# Substitutions in a minibinder against a bacterial JAB domain-containing protein

A tryptophan sits partway along the target strand that pairs, backbone to backbone, with the first strand of this 81-residue minibinder. The target is a bacterial JAB domain-containing protein, possibly just one domain of it.

Target sequence: MRIKNLASLKKAASREIILAELPETIRLTHFANTKAFKINELVRSIHQQSFEWYGFTLALREAPELVIDLGLPVNEQNREEYVSVEAEKIAAYRDSLPDHLIINGWIHSHGDLSYRHFSPTDATNQAVVLDYVTAGLRQPVAKVEIAIQDFVFLCQGSYRPEDLRRGSVSLITDSPVTRASLWETVYGGFCYAIVIGDEGWHEQEIHYKRRGILTGQTSVGSKKDAELVLIDDGRLLTNSDIEMLGSEISSKLSPVTSVPPKLESM

Starting binder: QLFDDDNGVFSDVYAKFENDENGLTINIHTTVEIDEDGDIDIEVDYDIKSEGLSDDEAFDIFEDLLENLLELILDRMERYR

Co-folded model of the target and the binder:
Amino acid sequence: MRIKNLASLKKAASREIILAELPETIRLTHFANTKAFKINELVRSIHQQSFEWYGFTLALREAPELVIDLGLPVNEQNREEYVSVEAEKIAAYRDSLPDHLIINGWIHSHGDLSYRHFSPTDATNQAVVLDYVTAGLRQPVAKVEIAIQDFVFLCQGSYRPEDLRRGSVSLITDSPVTRASLWETVYGGFCYAIVIGDEGWHEQEIHYKRRGILTGQTSVGSKKDAELVLIDDGRLLTNSDIEMLGSEISSKLSPVTSVPPKLESM
Amino acid sequence: QLFDDDNGVFSDVYAKFENDENGLTINIHTTVEIDEDGDIDIEVDYDIKSEGLSDDEAFDIFEDLLENLLELILDRMERYR
Repeated sequence: MRIKNLASLKKAASREIILAELPETIRLTHFANTKAFKINELVRSIHQQSFEWYGFTLALREAPELVIDLGLPVNEQNREEYVSVEAEKIAAYRDSLPDHLIINGWIHSHGDLSYRHFSPTDATNQAVVLDYVTAGLRQPVAKVEIAIQDFVFLCQGSYRPEDLRRGSVSLITDSPVTRASLWETVYGGFCYAIVIGDEGWHEQEIHYKRRGILTGQTSVGSKKDAELVLIDDGRLLTNSDIEMLGSEISSKLSPVTSVPPKLESM
Repeated sequence: QLFDDDNGVFSDVYAKFENDENGLTINIHTTVEIDEDGDIDIEVDYDIKSEGLSDDEAFDIFEDLLENLLELILDRMERYR
């Protein structure tokens, strides 16, 4: 007896997928770095106060690991003590970008707050940005062995989609097999996180998300003391750039004045 | 290499199946690509060794295992595309 569909299969020499390495350092152009702190200066001069704001780190599609610019989305209610990032607003900002640019992370400012670290609210925002960025920037990063837990059990019946959601796979066969080993490709991405303050301090992390294509198994991780490396690409922040940025800050950042008194004391 | 919205999905899977009673070892290495139009390209490299089975019996087992493996791979890749 012949299986017609299998007769058309190509027999090929063994080949392996090329695995990518995710970055362990944040590479940031001098232009982008200068722009970040210039926004803090302009917030103070234009809005006559300090407050938290957020933006996105931008890269060229063909060089996703180098931050070449910052993008400033509409921040609807800029507060002195926190900022909130929503996936819908990330998507809206991405739609406004030229095709050659991608979002590879986010940046926010604590303004003149004395707290020089990522806050719990920042962690919530980080999870939102991580999910968005890694959904669009996925590459093969590992091959991992997976367990076949219910191999014999499923050989006598049908499997269900829920069996695959447990982070393992099941094969349905009545073949007389006593052991099996399977390796899946893991896809992963990274997301930069940078926080700055008015006094010129900064802190940064790299966050990672990985997913196995067969198991659906996900893991997240971070490098919390990531090194930041400044790259000189020859671009300078000009007076014209500053004028455009001032216009963006005037229209896109909106300080609130109705913060409840107990929130302001914090 | 990074995926973007216009790229397809690419997977590389290795499987090894054994039966100690007849010395059966089947190694399968399959590469599956689904492009953005939904076109599927499958490449398979395999090796079959047996001491206690005829070549036809061992090949029938291989075909059954490969068919099930490919169904699993394609189902999971469609969910992630």

Every structure and binding outcome here is computed, and none has been measured. Each round makes substitutions in the binder, starting from the best design so far and being compared with it.

## Round 1: Leu65 to Ile, Tyr80 to Gln

In the binder's helix, Leu65 rests against target Thr173 and Val177, while Tyr80 contacts target Arg211, Ile213 and Gly216. Predicted binding is essentially unchanged, so neither substitution stays. Ile65 still reaches Val177, and Gln80 hydrogen-bonds to Arg211 while touching Ile213, plausibly an even trade.

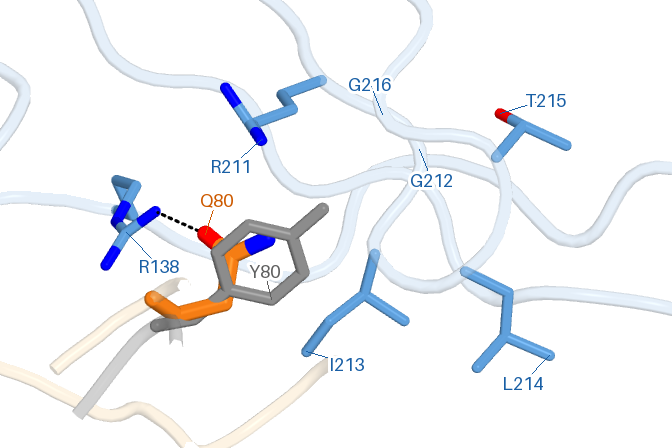
Tyr80 to Gln near target Arg211 and Ile213, with the old side chain gray, the new one orange and target residues blue. Only one of the repeated predictions is pictured each time, with dashes for its possible hydrogen bonds; some don't hold up in repeat predictions, and the text doesn't count them.

## Round 2: Tyr14 to Asp, Asp20 to Lys

Tyr14, in the binder's first strand, lies against target Trp183 and pairs with its backbone. Loop residue Asp20 forms a salt bridge with target Arg179. The pair is predicted to improve binding and is kept. Asp14 retains the backbone pairing and adds a salt bridge to target Lys143, which may outweigh the bridge lost at position 20.

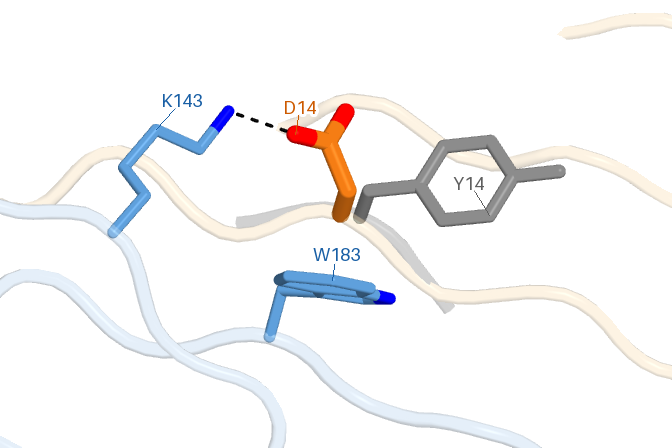
Tyr14 to Asp beside target Lys143 and Trp183.

## Round 3: Phe3 to Asp, Phe17 to Ile

Binder loop residue Phe3 only grazes target Arg61, whereas strand residue Phe17 sits against target Leu171, Val177 and Ala180. The predicted effect is neutral, and both are dropped. The binder repositions, with Asp3 bridging to Arg61 and the smaller Ile17 keeping only Val177. Gain and loss may cancel.

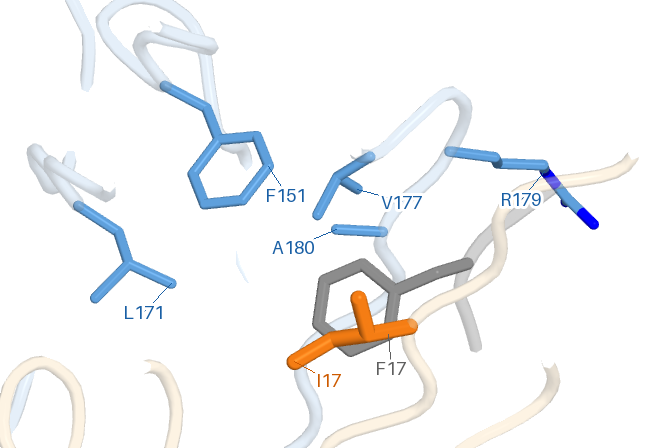
Phe17 to Ile among target Leu171, Val177 and Ala180.

## Round 4: Glu33 to Ala, Leu74 to Val

Glu33, in the binder's second strand, forms a salt bridge with target Arg15, and helix residue Leu74 touches target Ile3. No real change in binding is expected, so neither is kept. Ala33 loses the bridge and Val74 meets target Met1 instead, suggesting that neither original contact is essential.

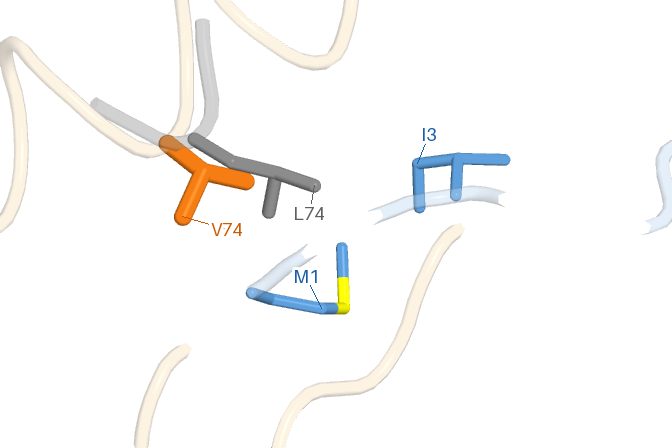
Leu74 to Val near target Met1 and Ile3.

## Round 5: Gln1 to His, Tyr80 to Ala

Binder Gln1 brushes target Arg61, and Tyr80 now leans on target Arg138, Tyr187, Arg211 and Ile213. Together the substitutions are expected to help, and they carry forward. Neither new side chain makes much contact, but the binder shifts and its Asp12 pairs with target Thr185. Removing the bulky ring may allow better seating, although round 3 gained that pairing without benefit, so the explanation is incomplete.

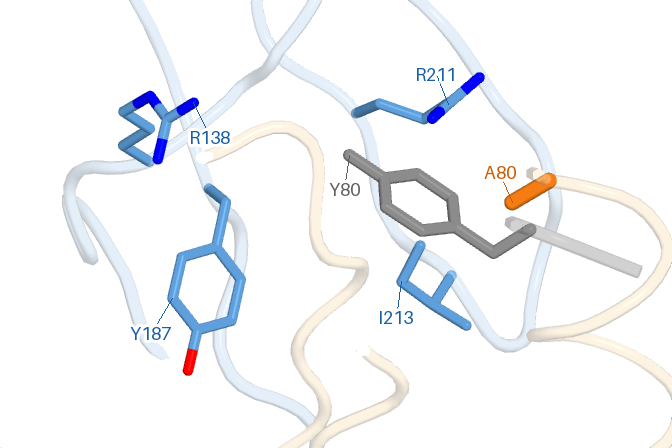
Tyr80 to Ala near target Arg138, Tyr187, Arg211 and Ile213.

## Round 6: His29 to Asn, Thr31 to Leu

Neither of these second-strand binder residues has a consistent target partner at this point. The predicted effect is negative, and the pair is discarded. Leu31 reaches target Arg15 and Ile17, but the binder moves and its Asp12 loses its hold on target Thr185, which may cost more.

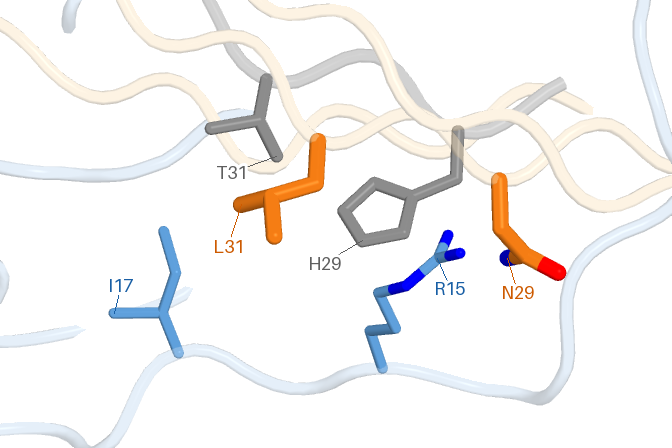
Thr31 to Leu and His29 to Asn, with target Arg15 and Ile17.

## Round 7: Leu24 to Phe, Leu69 to Ile

Binder strand residue Leu24 skims target Pro176 and Val177, and helix residue Leu69 skims target Leu171 and Leu182. Binding is predicted to hold level, and neither is adopted. Phe24 makes fuller contact while Ile69 remains marginal, so extra bulk at this edge seems to offer little.

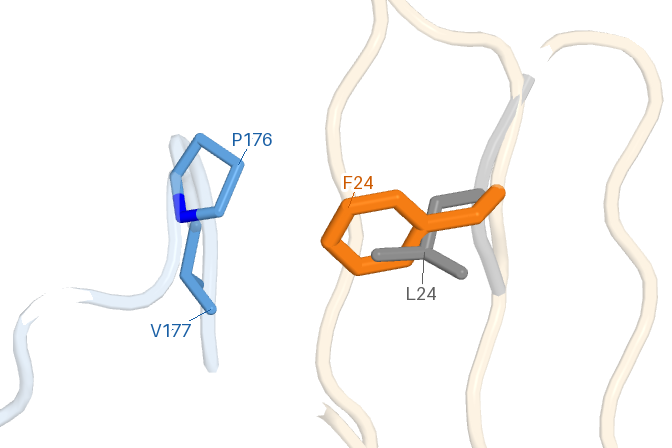
Leu24 to Phe by target Pro176 and Val177, with the old binder overlaid on the new pose.

## Round 8: Asp4 to Asn, Val44 to Met

Binder loop residue Asp4 has no regular partner, while Val44, in the third strand, touches target Leu6. This pair is expected to hurt and is dropped. Asn4 remains unengaged, Met44 meets target Leu9 instead, and the binder shifts. Methionine may suit this strand less well than the compact, branched valine.

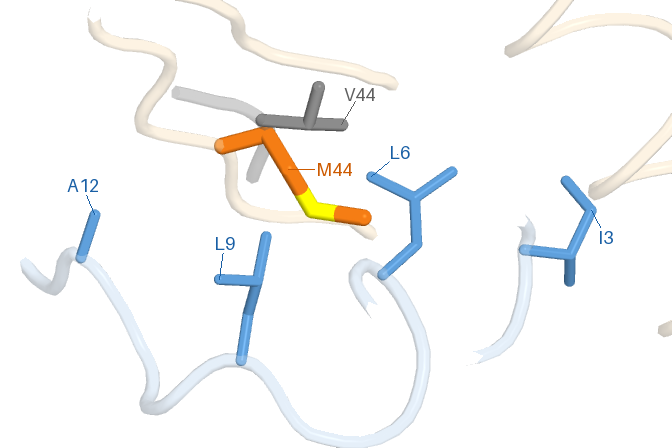
Val44 to Met near target Leu6 and Leu9.

## Round 9: Asp12 to Pro, Phe17 to Tyr, Leu65 to Pro

Binder Asp12 bridges to target Lys143 and pairs with target Thr185. Phe17 and Leu65 flank target Val177. The combination is predicted to impair binding severely and is rejected. No reliable bound arrangement emerges. Proline lacks a backbone NH, so it could disrupt both strand pairing and the helix, while Tyr17 brings a hydroxyl to a nonpolar patch. Their effects cannot be separated.

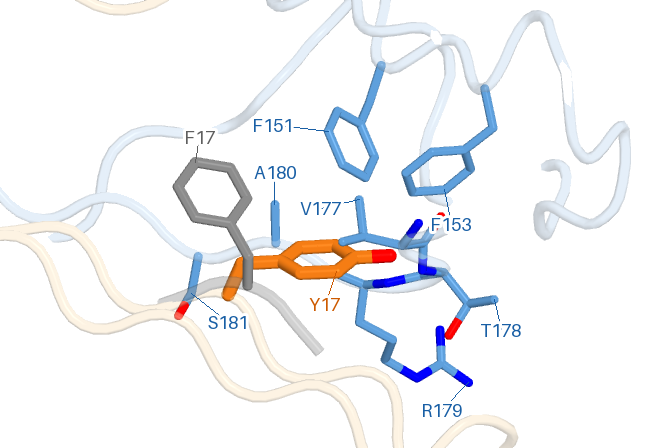
Phe17 to Tyr near target Phe151, Val177 and Ala180, with the variant overlaid on the earlier design's pose.

## Round 10: Asp6 to Trp, Thr31 to Leu, Asp45 to Asn

Binder loop residue Asp6 forms a salt bridge with target Arg138, while strand residues Thr31 and Asp45 lack lasting contacts. The predicted effect is positive, and all three stay.

The binder reseats, with Trp6 nestled between target helix residues Asp131, Thr134 and Ala135 and strand residues Arg138, Lys209, Arg210 and Arg211. It also hydrogen-bonds to Thr134 and the Asp131 backbone. An indole suits such a niche, offering a broad face and a hydrogen-bond donor. Asn45 touches target Ala12 and Leu31 stays unengaged, so Trp6 is the likeliest contributor, though it is not tested alone.

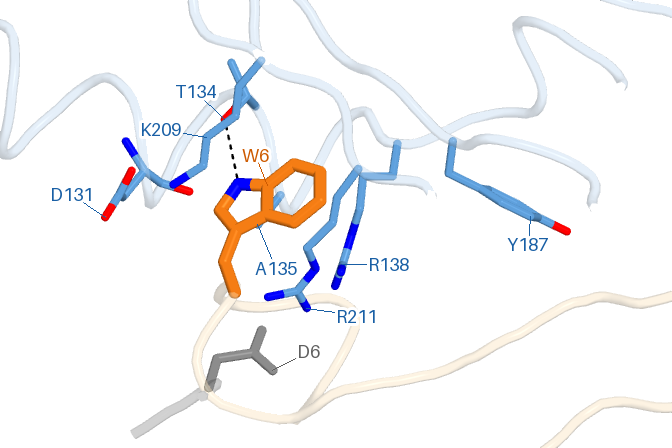
Asp6 to Trp among target Asp131, Thr134, Arg138 and Arg211, with the old binder overlaid on the new pose.

## Round 11: Trp6 to Glu, Asp47 to Asn, Glu63 to Leu

Binder Trp6 fills its niche, strand residue Asp47 grazes target Lys11 and Ala12, and helix residue Glu63 touches target Met1. Binding is expected to suffer, so the set is dropped. Asn47 hydrogen-bonds to target Ala12 and Ser14, but Glu6 and Leu63 find no partners. The vacated niche is the probable cause.

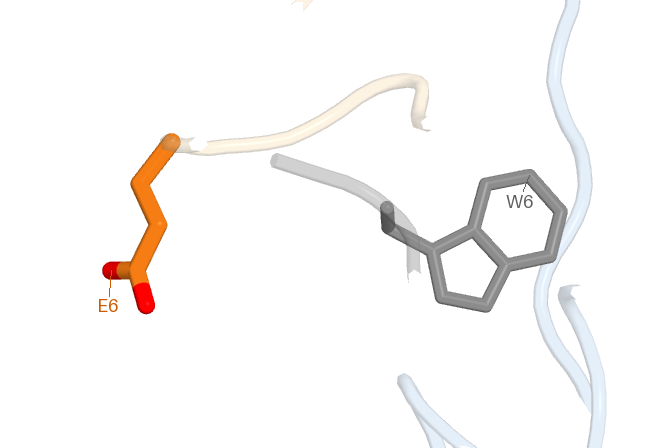
Trp6 to Glu, with the old binder overlaid on the new pose and no target residue near enough to draw.

## Round 12: Leu2 to Tyr, Trp6 to Glu, Ile40 to Val

Binder Leu2 brushes target Arg138, Trp6 occupies the niche, and strand residue Ile40 touches target Asn5. The predicted effect is strongly negative, and none is kept. The binder moves and Tyr2 reaches target Pro64, Gln139 and Phe190, but Glu6 and Val40 lose contact. Again an acid appears unable to replace the indole, despite the basic surroundings.

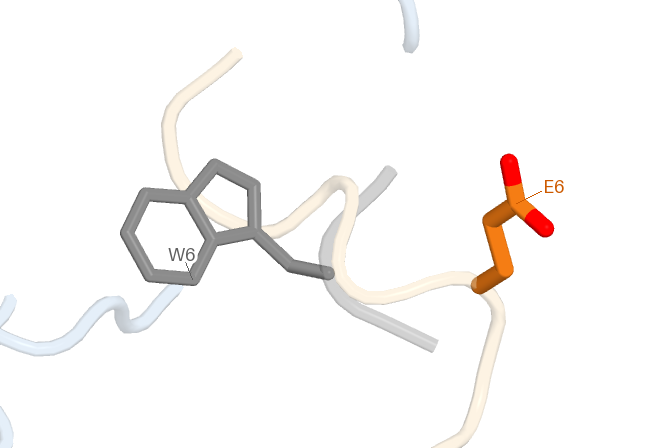
Trp6 to Glu, with the old binder overlaid on the new pose and the target too distant to appear.

## Round 13: Asn19 to Ser, Asp64 to Ser

Binder strand residue Asn19 hydrogen-bonds to the backbone of target Pro176. Helix residue Asp64 bonds to target Thr173 and Ser175 but lies near the like-charged Asp174. Predicted binding hardly moves, and neither stays. Ser19 preserves its bond, while Ser64 sheds both the bonds and the repulsion, perhaps breaking even.

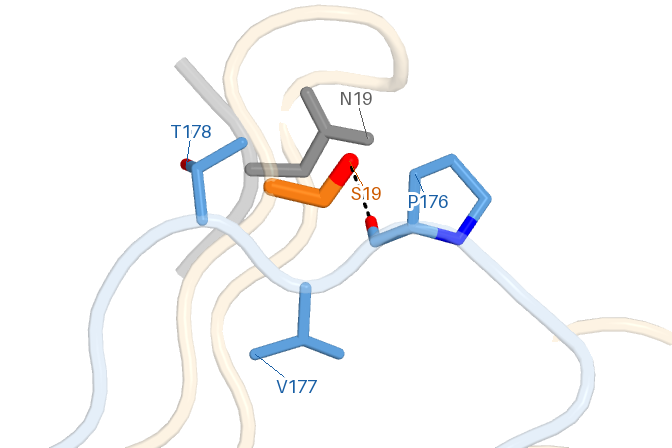
Asn19 to Ser beside target Pro176, Val177 and Thr178.

## Round 14: Glu43 to Pro, Leu66 to Phe

Glu43, in the binder's third strand, touches target Ser8, and helix residue Leu66 contacts target Met1 and Ile3. The pair is expected to hurt badly and is discarded. Pro43 scarcely reaches the target, Phe66 meets target Leu6 and Leu9, and the binder shifts, pulling Trp6 off Asp131 and Thr134. Proline may distort the strand, or the ring may crowd the target's N-terminal segment.

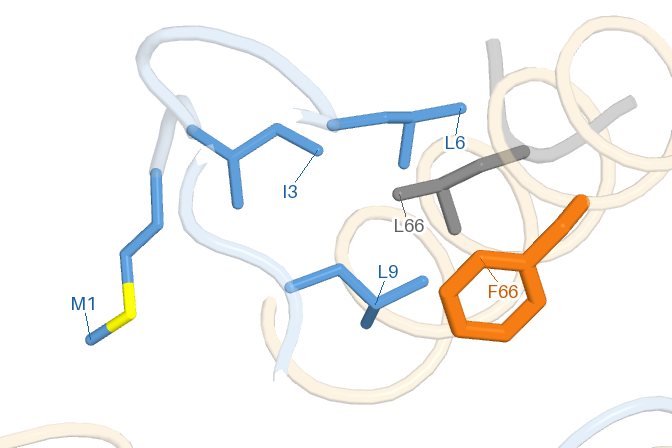
Leu66 to Phe among target Met1, Ile3, Leu6 and Leu9.

## Round 15: Ile40 to Leu, Arg76 to Glu

Binder Ile40 touches target Asn5, and helix residue Arg76 lies against target Val169 and Leu214. The predicted effect is negligible, so neither is kept. Leu40 retains Asn5 and Glu76 retains Val169. With nonpolar partners, the charge at position 76 may matter little.

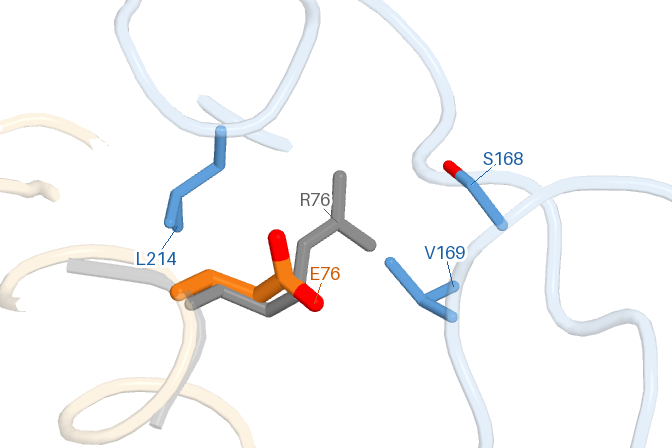
Arg76 to Glu near target Ser168, Val169 and Leu214.

## The final design

The best overall is the round 10 design, carrying His1, Trp6, Asp14, Lys20, Leu31, Asn45 and Ala80. It is predicted to bind far better than the starting binder, with a confidently modelled interface.

Final binder: HLFDDWNGVFSDVDAKFENKENGLTINIHTLVEIDEDGDIDIEVNYDIKSEGLSDDEAFDIFEDLLENLLELILDRMERAR

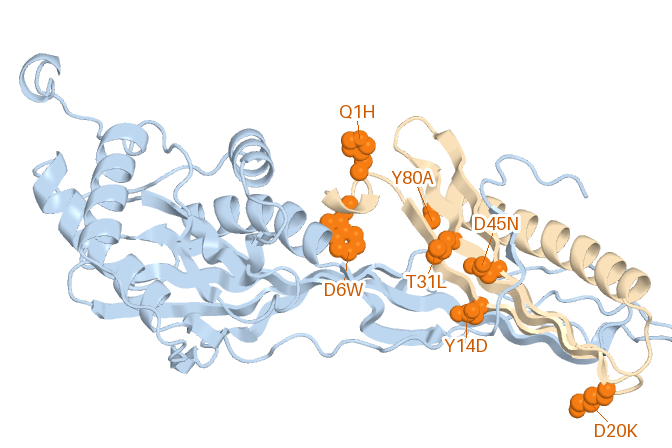
The final complex, with the target pale blue, the binder pale orange and the changed side chains as orange spheres.

## What this target wants

The predictions favor backbone pairing along two stretches: binder positions 12 to 18 with target Thr178 to Thr185, and binder positions 42 to 46 with target Asn5 to Ala12. Tryptophan at binder position 6 appears to anchor the niche between target Thr134 and Arg211.

Acids at binder positions 12 and 14 complement target Arg15 and Lys143. Nonpolar side chains suit positions 17 and 65 around target Val177, with isoleucine tolerated at either. The favored design also has Val44 and Leu66 against the target's N-terminal segment, and a small residue at position 80.

The modelled results argue against prolines in the paired strands or helix, an acid in place of Trp6, and possibly larger side chains at positions 44 and 66. Because substitutions always come in groups, each of these preferences is an inference.